# Reshaping a minibinder for dihydroneopterin aldolase

The target is dihydroneopterin aldolase from Betaproteobacteria: MTAPLIFIEEMKVETIIGVSDWERALPQILLVDLEMALPQITSTTSDLVGDTIDYAMVAERIKSITSSHTFKLLEPLAHLIIETLEKEFKSPWLKLKISKPHILPQVKALGVIFEKGSRP

The starting binder has 66 residues: GEEELEEKVKFVFLVKYELVKKEMPDADFSEFDEETLLEQIIKNGLKTNDEIFDWLYDKVEKKERQ

Structure prediction before any mutation:
């Protein structure tokens, strides 16, 4: 059996990101999409709250990182997020996408996708 | 403070307004007063690059539909 995933879809965060003077002046909205595999400890028959990942805490951690970082580029920001989430929540596999929802002039959104670990 | 934030909002507004003009070159901008637009942005509490751009784009687009 494959481990179940938890997911966060289109989480909006405000952060200073980018190299341009106007990007440094005011925040931009980023969209965060995340899939995380639960730890390999099989507790699917357990109703114990300590046996699963608290996705509200995952969202809080993402918010904390995005509100306190000083990076200019999406890549090191995404790297810090996925590394922190893997270590703190002990997830065997994560997939993280961070998007700038930039509709104009011909681009709906651009961003980065990071994947870490092995799908159990 | 508030004065520093308003200067940043003004800076970003000027950049984004020029971008809207580039994206909608056939729109009539002569009816928009920049000082009035900036006052409305500040009054509405718009504080991010996205908020300022989207608000400006929507304002111009709605006018063109009339």
């Amino acid at each position: 059996m494959t481990a179940p995933l938890i997911f966060i879809e289109e989480m909006k965060v405000e952060t200073i990101i980018g190299v341009s003077d106007w990007e440094r002046a005011l925040p931009q909205i980023l969209l965060v999409d995340l899939e995380m595999a639960l730890p390999q400890i099989t507790s699917t028959t357990s109703d114990l709250v300590g046996d699963t990942i608290d996705y509200a805490m995952v969202a809080e951690r993402i918010k904390s990182i995005t509100s306190s970082h000083t990076f200019k580029l999406l890549e090191p920001l995404a790297h810090l997020i996925i590394e922190t989430l893997e270590k703190e929540f002990k997830s065997p596999w994560l997939k993280l996408k961070i998007s700038k929802p930039h509709i104009l002039p011909q681009v709906k959104a651009l961003g980065v996708i990071f994947e870490k670990g092995s799908r159990p | 403070g508030e004065e520093e934030l308003e200067e940043k909002v003004k800076f970003v507004f000027l950049v984004k307004y020029e971008l809207v003009k580039k994206e909608m070159p056939d729109a009539d901008f002569s009816e928009f007063d920049e000082e009035t637009l900036l006052e409305q942005i500040i009054k509405n509490g718009l504080k991010t690059n996205d908020e300022i751009f989207d608000w400006l784009y929507d304002k111009v687009e709605k006018k063109e539909r009339q």

The site centers on target residues Asp21 to Ile29. The binder's first helix lies against target Trp22, Ala25 and Leu26 and reaches Pro105, while the start of its third helix hydrogen-bonds to the target backbone. All structures and outcomes here are computed predictions, so real binding may differ.

Each variant is compared with the parent, the best design so far. Its mutations carry forward only if it becomes the new parent.

## T48F/N49V

Is T48F/N49V an improvement or a regression? A large regression in predicted binding. In the parent, Thr48 touches target Glu14 and Pro27, and Asn49 hydrogen-bonds to the target backbone at Trp22, Leu26 and Pro27. Valine's side chain cannot form such bonds, which may explain why the variant has no reliable placement.

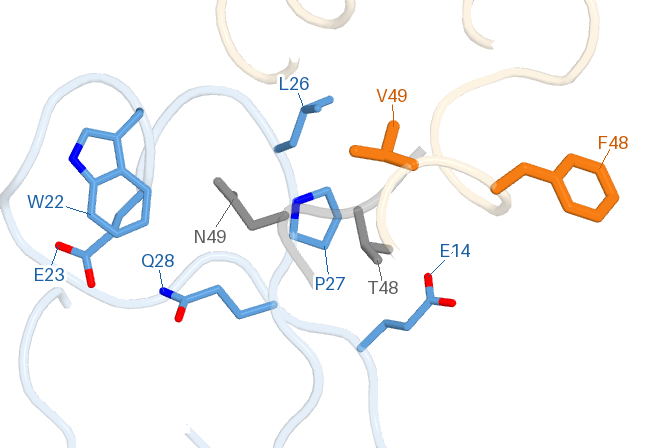
T48F/N49V overlaid on the parent's pose near target Glu14, Trp22 and Pro27, with old side chains gray, new ones orange and target residues blue. Throughout, dashed lines are the polar contacts of just the one model drawn; only those that persist from model to model count as bonds in the text.

## E2K/V9I/K47T

Does E2K/V9I/K47T send predicted binding up, down or leave it flat? Flat, so the parent stays. Binder position 2 makes no lasting contact, and 47 only grazes target Leu26 and Pro27 either way. Ile9 touches target Leu26 more lightly than Val9, apparently at little cost.

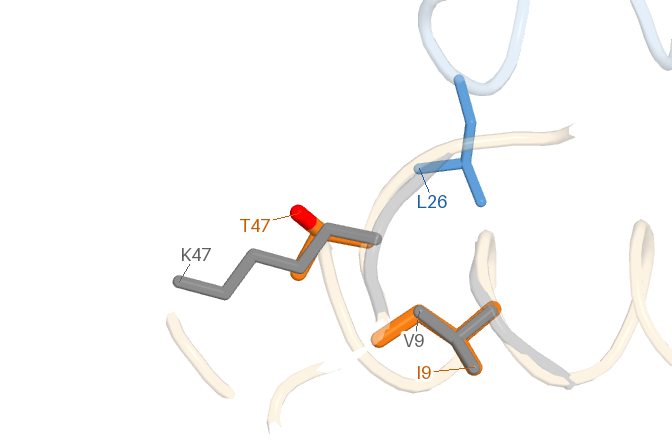
V9I and K47T with target Leu26.

## V12Y/T48M/N49L

Should someone ordering V12Y/T48M/N49L expect better or worse binding? Far worse. The variant cannot be placed with confidence. Leucine resembles binder Asn49 in size but lacks its hydrogen-bonding amide, and tyrosine may crowd the spot where binder Val12 meets target Leu26.

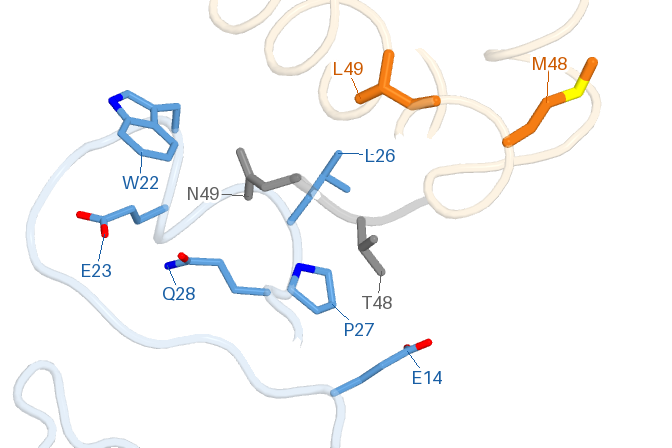
T48M and N49L overlaid on the parent's pose near target Trp22, Leu26 and Pro27.

## N49R/D50Y/Y57K

Is N49R/D50Y/Y57K likely to hurt the interaction? Yes, it is predicted to hurt badly, and no dependable complex emerges. Binder Tyr57 has no stable contact to lose, but Asn49 and Asp50 both bond to the target backbone, the latter at Ile29. Bulky replacements probably fit poorly so close to the main chain.

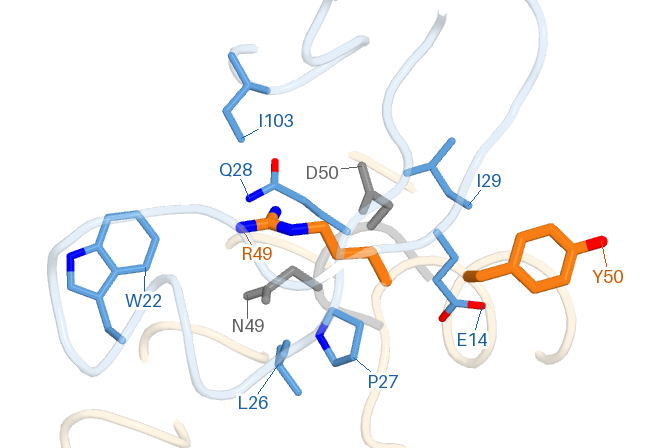
N49R and D50Y with target Trp22, Gln28 and Ile29.

## N49Q/D50N/F53Y

Is N49Q/D50N/F53Y favorable or unfavorable for binding? Favorable in the prediction, and it becomes the parent. Binder Gln49 keeps an amide, now bonding to the backbone of target Glu23 and Leu26, while Asn50 preserves the bond to target Ile29. Tyr53 reaches target His102, which Phe53 does not.

Nearby, binder Lys16 leaves target Trp22 to bond with the His102 backbone, and binder Leu19 gains target His102 and Leu104. Engaging this second target segment plausibly helps, though no single mutation can take the credit.

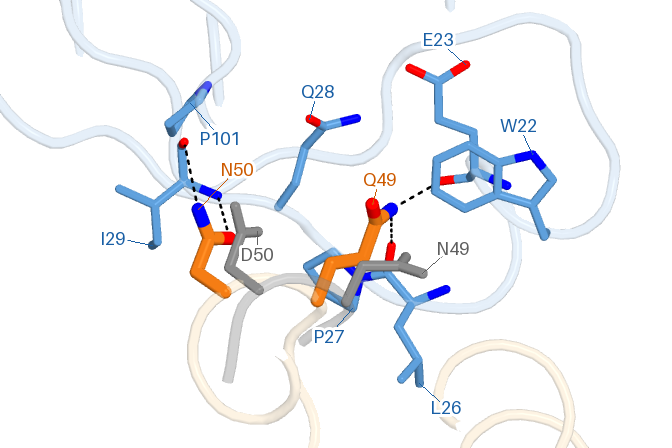
N49Q and D50N with target Glu23, Leu26 and Ile29.

## K8Y/V12F/Y53L

Would K8Y/V12F/Y53L hurt the binder's grip? Yes, the modeled grip is much weaker. Binder Tyr8 gains a hydrogen bond to target Asp21 and Phe12 meets target Trp22, but both positions abandon target Leu26. Leu53 only brushes target His102, which binder Lys16 and Leu19 also release. The new aromatic contacts apparently cannot compensate.

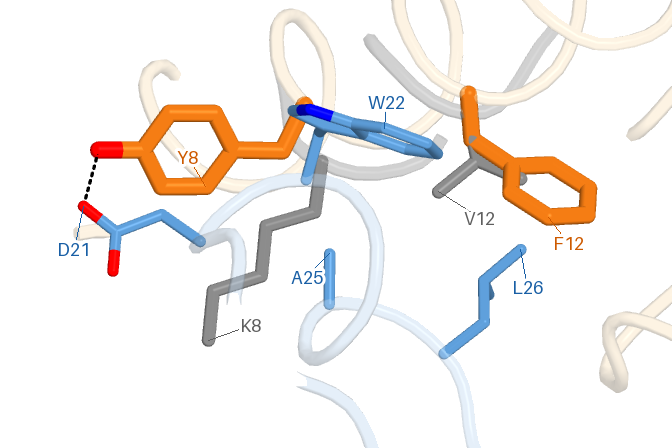
K8Y and V12F near target Asp21, Trp22 and Leu26, with the parent overlaid on the new pose.

## F11Y/K22H

Does F11Y/K22H improve on the parent or fall behind? It falls behind in predicted binding. Tyr11 keeps Phe11's contact with target Trp22 but loses Asp21. Binder His22 still rests on target Pro105, without the bond that Lys22's backbone makes to target Gln106. Either loss could matter.

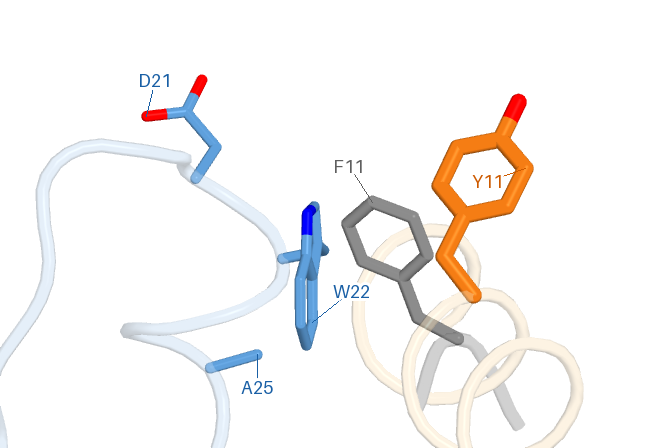
F11Y with target Asp21, Trp22 and Ala25.

## V12I/Y53E

Up, down or flat: where does V12I/Y53E take binding? Sharply down in the prediction, with no trustworthy pose. Glutamate puts a charge in place of the ring that lies against target His102, a plausible cause, although binder Ile12 also adds bulk beside target Leu26.

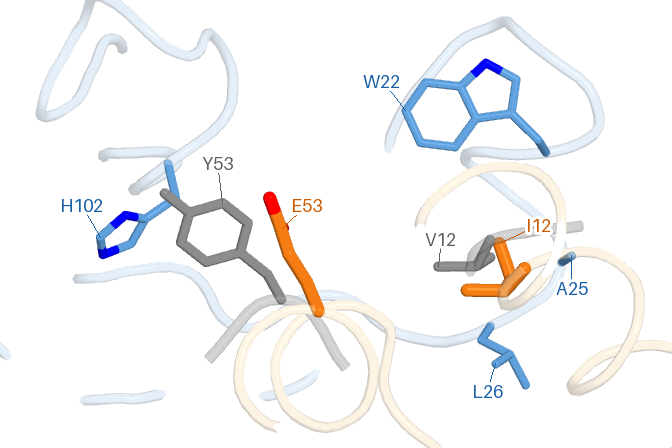
V12I and Y53E with target Leu26 and His102.

## K8W/F11L/Q49K

Is K8W/F11L/Q49K expected to bind better or worse than the parent? Much worse, and its placement is uncertain. Lysine can donate hydrogen bonds but lacks the amide geometry of binder Gln49. The other mutations may disturb packing against target Asp21, Trp22, Ala25 and Leu26.

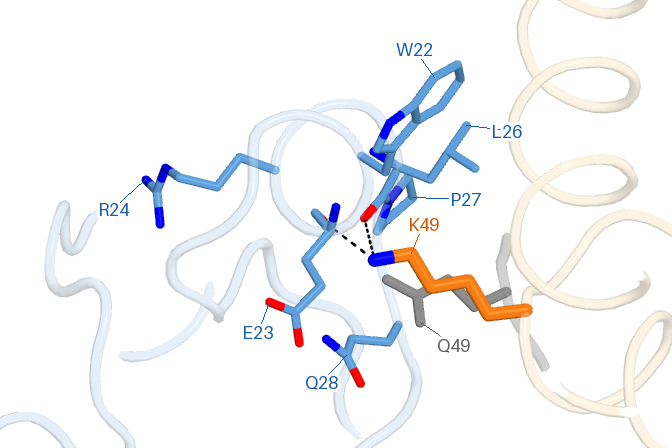
Q49K with target Glu23, Leu26 and Pro27.

## E23V/Q49F/Y53R

Is E23V/Q49F/Y53R likely to harm binding? Yes, severe harm is predicted, with no convincing docked arrangement. Valine and phenylalanine cannot reproduce the side-chain bonds from binder Glu23 to target Gln106 and from binder Gln49 to target Glu23 and Leu26. The ring facing target His102 also disappears, so blame may be shared.

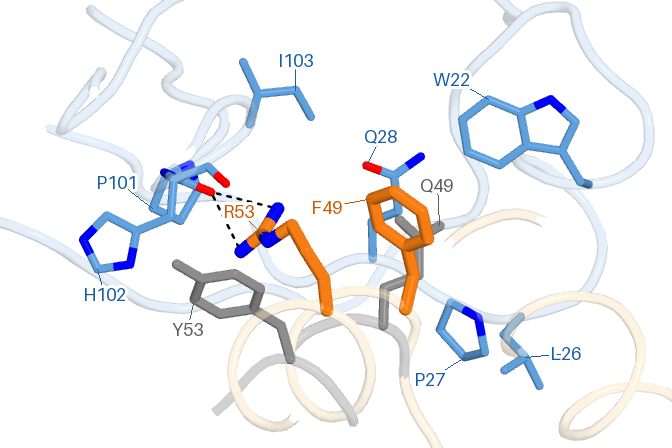
Q49F and Y53R with target Trp22, Leu26 and His102.

## E23D/K47V/Q49N

Does E23D/K47V/Q49N look favorable or unfavorable? Strongly unfavorable for predicted binding. Binder Asp23 keeps target Pro105 but loses Gln106, Val47 remains peripheral, and Asn49 recovers its original bonds. Despite gains at target Trp22, Ile29 and Pro101, binder Lys16 and Leu19 let go of target His102, suggesting a poorer fit along that loop.

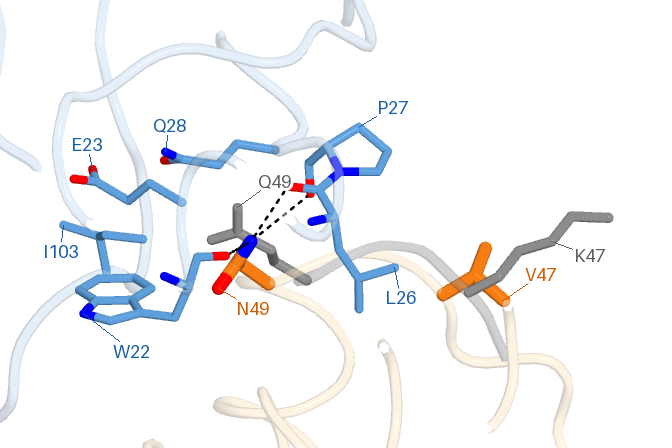
K47V and Q49N with target Trp22, Leu26 and Pro27.

## L19F/Y53R/D54P

Would L19F/Y53R/D54P loosen the binder's hold? Yes, it is expected to weaken binding. Binder Leu19 spans target His102, Leu104 and Pro105, whereas Phe19 turns to Trp22. Arg53 trades packing against target His102 for a bond to the Ile103 backbone. Lost loop packing may be responsible, and Pro54 could also strain the binder's helix.

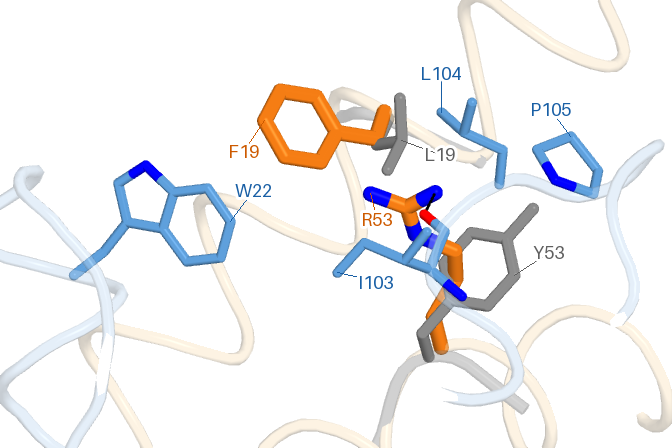
L19F and Y53R near target Trp22, Ile103 and Leu104, with the parent overlaid on the new pose.

## F11K/Q49N/E64N

Is F11K/Q49N/E64N a step forward or back? Neither: predicted binding is on par, and the parent stays. Lys11 largely gives up Phe11's packing, but binder Val12 and Lys16 pick up target Trp22. Asn49 bonds to target Leu26 and Pro27, and binder position 64 stays uninvolved. This time the target His102 contacts survive Q49N, suggesting that either amide can serve.

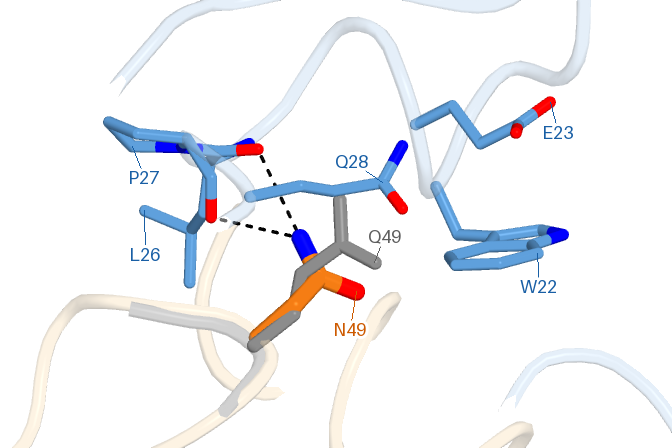
Q49N with target Trp22, Leu26 and Pro27.

## V12T/K16L/E23I

Does binding rise, fall or hold with V12T/K16L/E23I? It is predicted to fall. Binder Thr12 still meets target Leu26, but the nonpolar Leu16 and Ile23 lose the bonds to the target backbone at His102 and Gln106, touching Trp22 and Pro105 respectively. Binder Leu19 also loses target His102 and Leu104, so those polar links may help seat the helix.

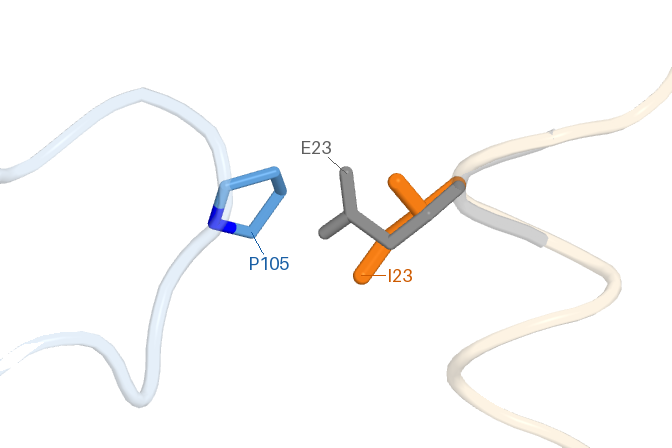
E23I near target Pro105, with the parent overlaid on the new pose.

## E23D/I41V

Would an order for E23D/I41V bring a better or worse binder? A better one, by prediction, and it becomes the parent. Binder Asp23 gives up Glu23's packing on target Pro105 and Gln106, keeps a bond to the Gln106 backbone, and adds one from its own backbone. The shorter side chain may allow a closer approach. However, E23D also appears in an earlier, much poorer variant, and binder Val41 could act indirectly despite making no stable target contact.

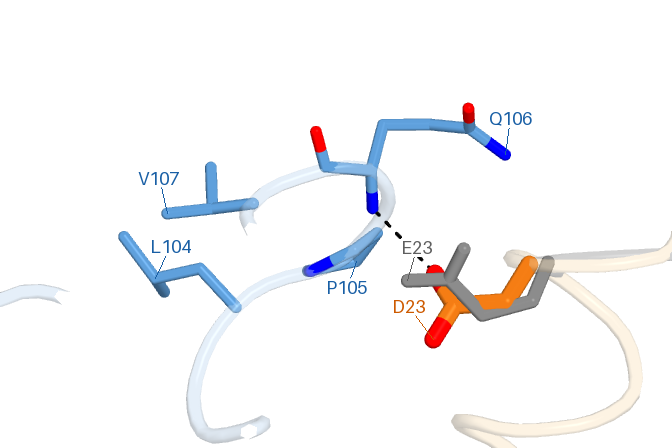
E23D with target Pro105 and Gln106.

## K8Y/F11N/K22S

Is K8Y/F11N/K22S favorable or unfavorable for the interaction? Highly unfavorable, as modeled. Binder Tyr8 keeps target Ala25 but loses Leu26, and Asn11 leaves target Asp21 and Trp22. Ser22 still touches target Pro105, yet binder Asp23 loses its added bond and Leu19 loses target His102. Since a variant with Lys11 holds level, losing Phe11 may not be the whole explanation.

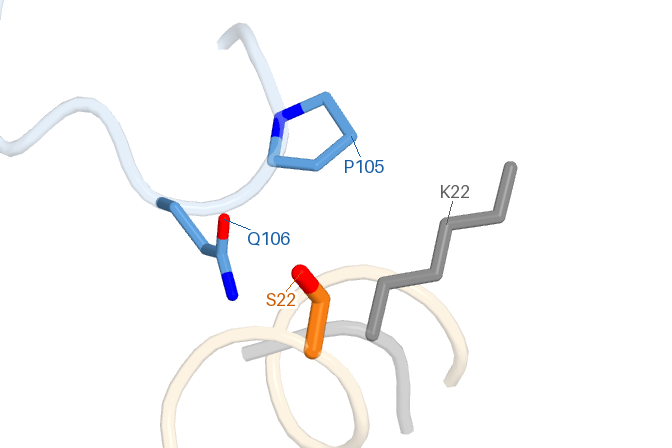
K22S with target Pro105 and Gln106.

## K16L/Y53S

Would K16L/Y53S weaken the grip on the target? Yes, predicted binding drops steeply. Leu16 retains target Trp22 but cannot bond to the His102 backbone, and little Ser53 makes no lasting contact. Binder Leu19 shifts from target His102, Leu104 and Pro105 to Trp22. Withdrawal from that loop is the likely cost.

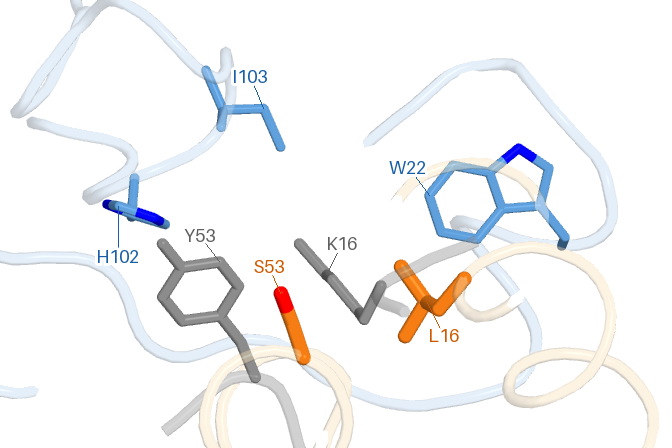
K16L and Y53S with target Trp22, His102 and Ile103.

## The resulting design

The best design combines N49Q/D50N/F53Y with E23D/I41V and is predicted to bind far better than the start: GEEELEEKVKFVFLVKYELVKKDMPDADFSEFDEETLLEQVIKNGLKTQNEIYDWLYDKVEKKERQ

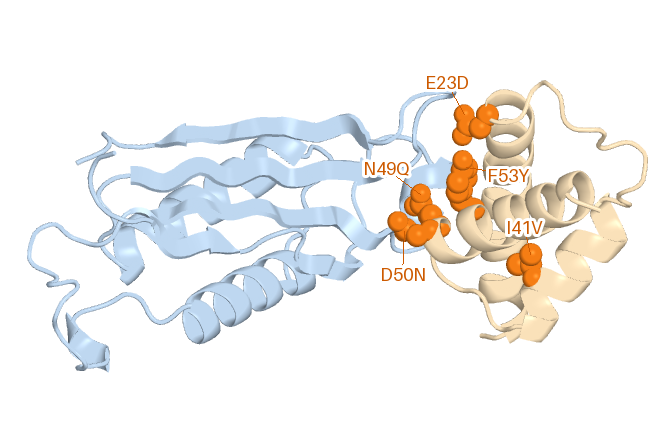
The final complex, with the target pale blue, the binder pale orange and side chains that differ from the start as orange spheres.

## What this target wants

The predictions favor a binder that holds two target segments together. Along target Asp21 to Ile29, they favor an amide at binder position 49 and a compact polar residue at 50, both bonding to backbone. Binder Lys8, Val9, Phe11, Val12 and Val15 supply packing around target Trp22 and Leu26.

Along target His102 to Gln106, they favor tyrosine at binder position 53, leucine at 19, and hydrogen bonds from Lys16, Asp23 and the backbone of Lys22.

The predictions disfavor variants with hydrophobic or positively charged residues at binder position 49, aromatics at 8, 12 or 19, nonpolar residues at 16 or 23, or no ring at 53. These preferences are inferred from combined mutations, but one warning recurs: extra contact with target Trp22 does not appear to repay a loss of contact with the His102 loop.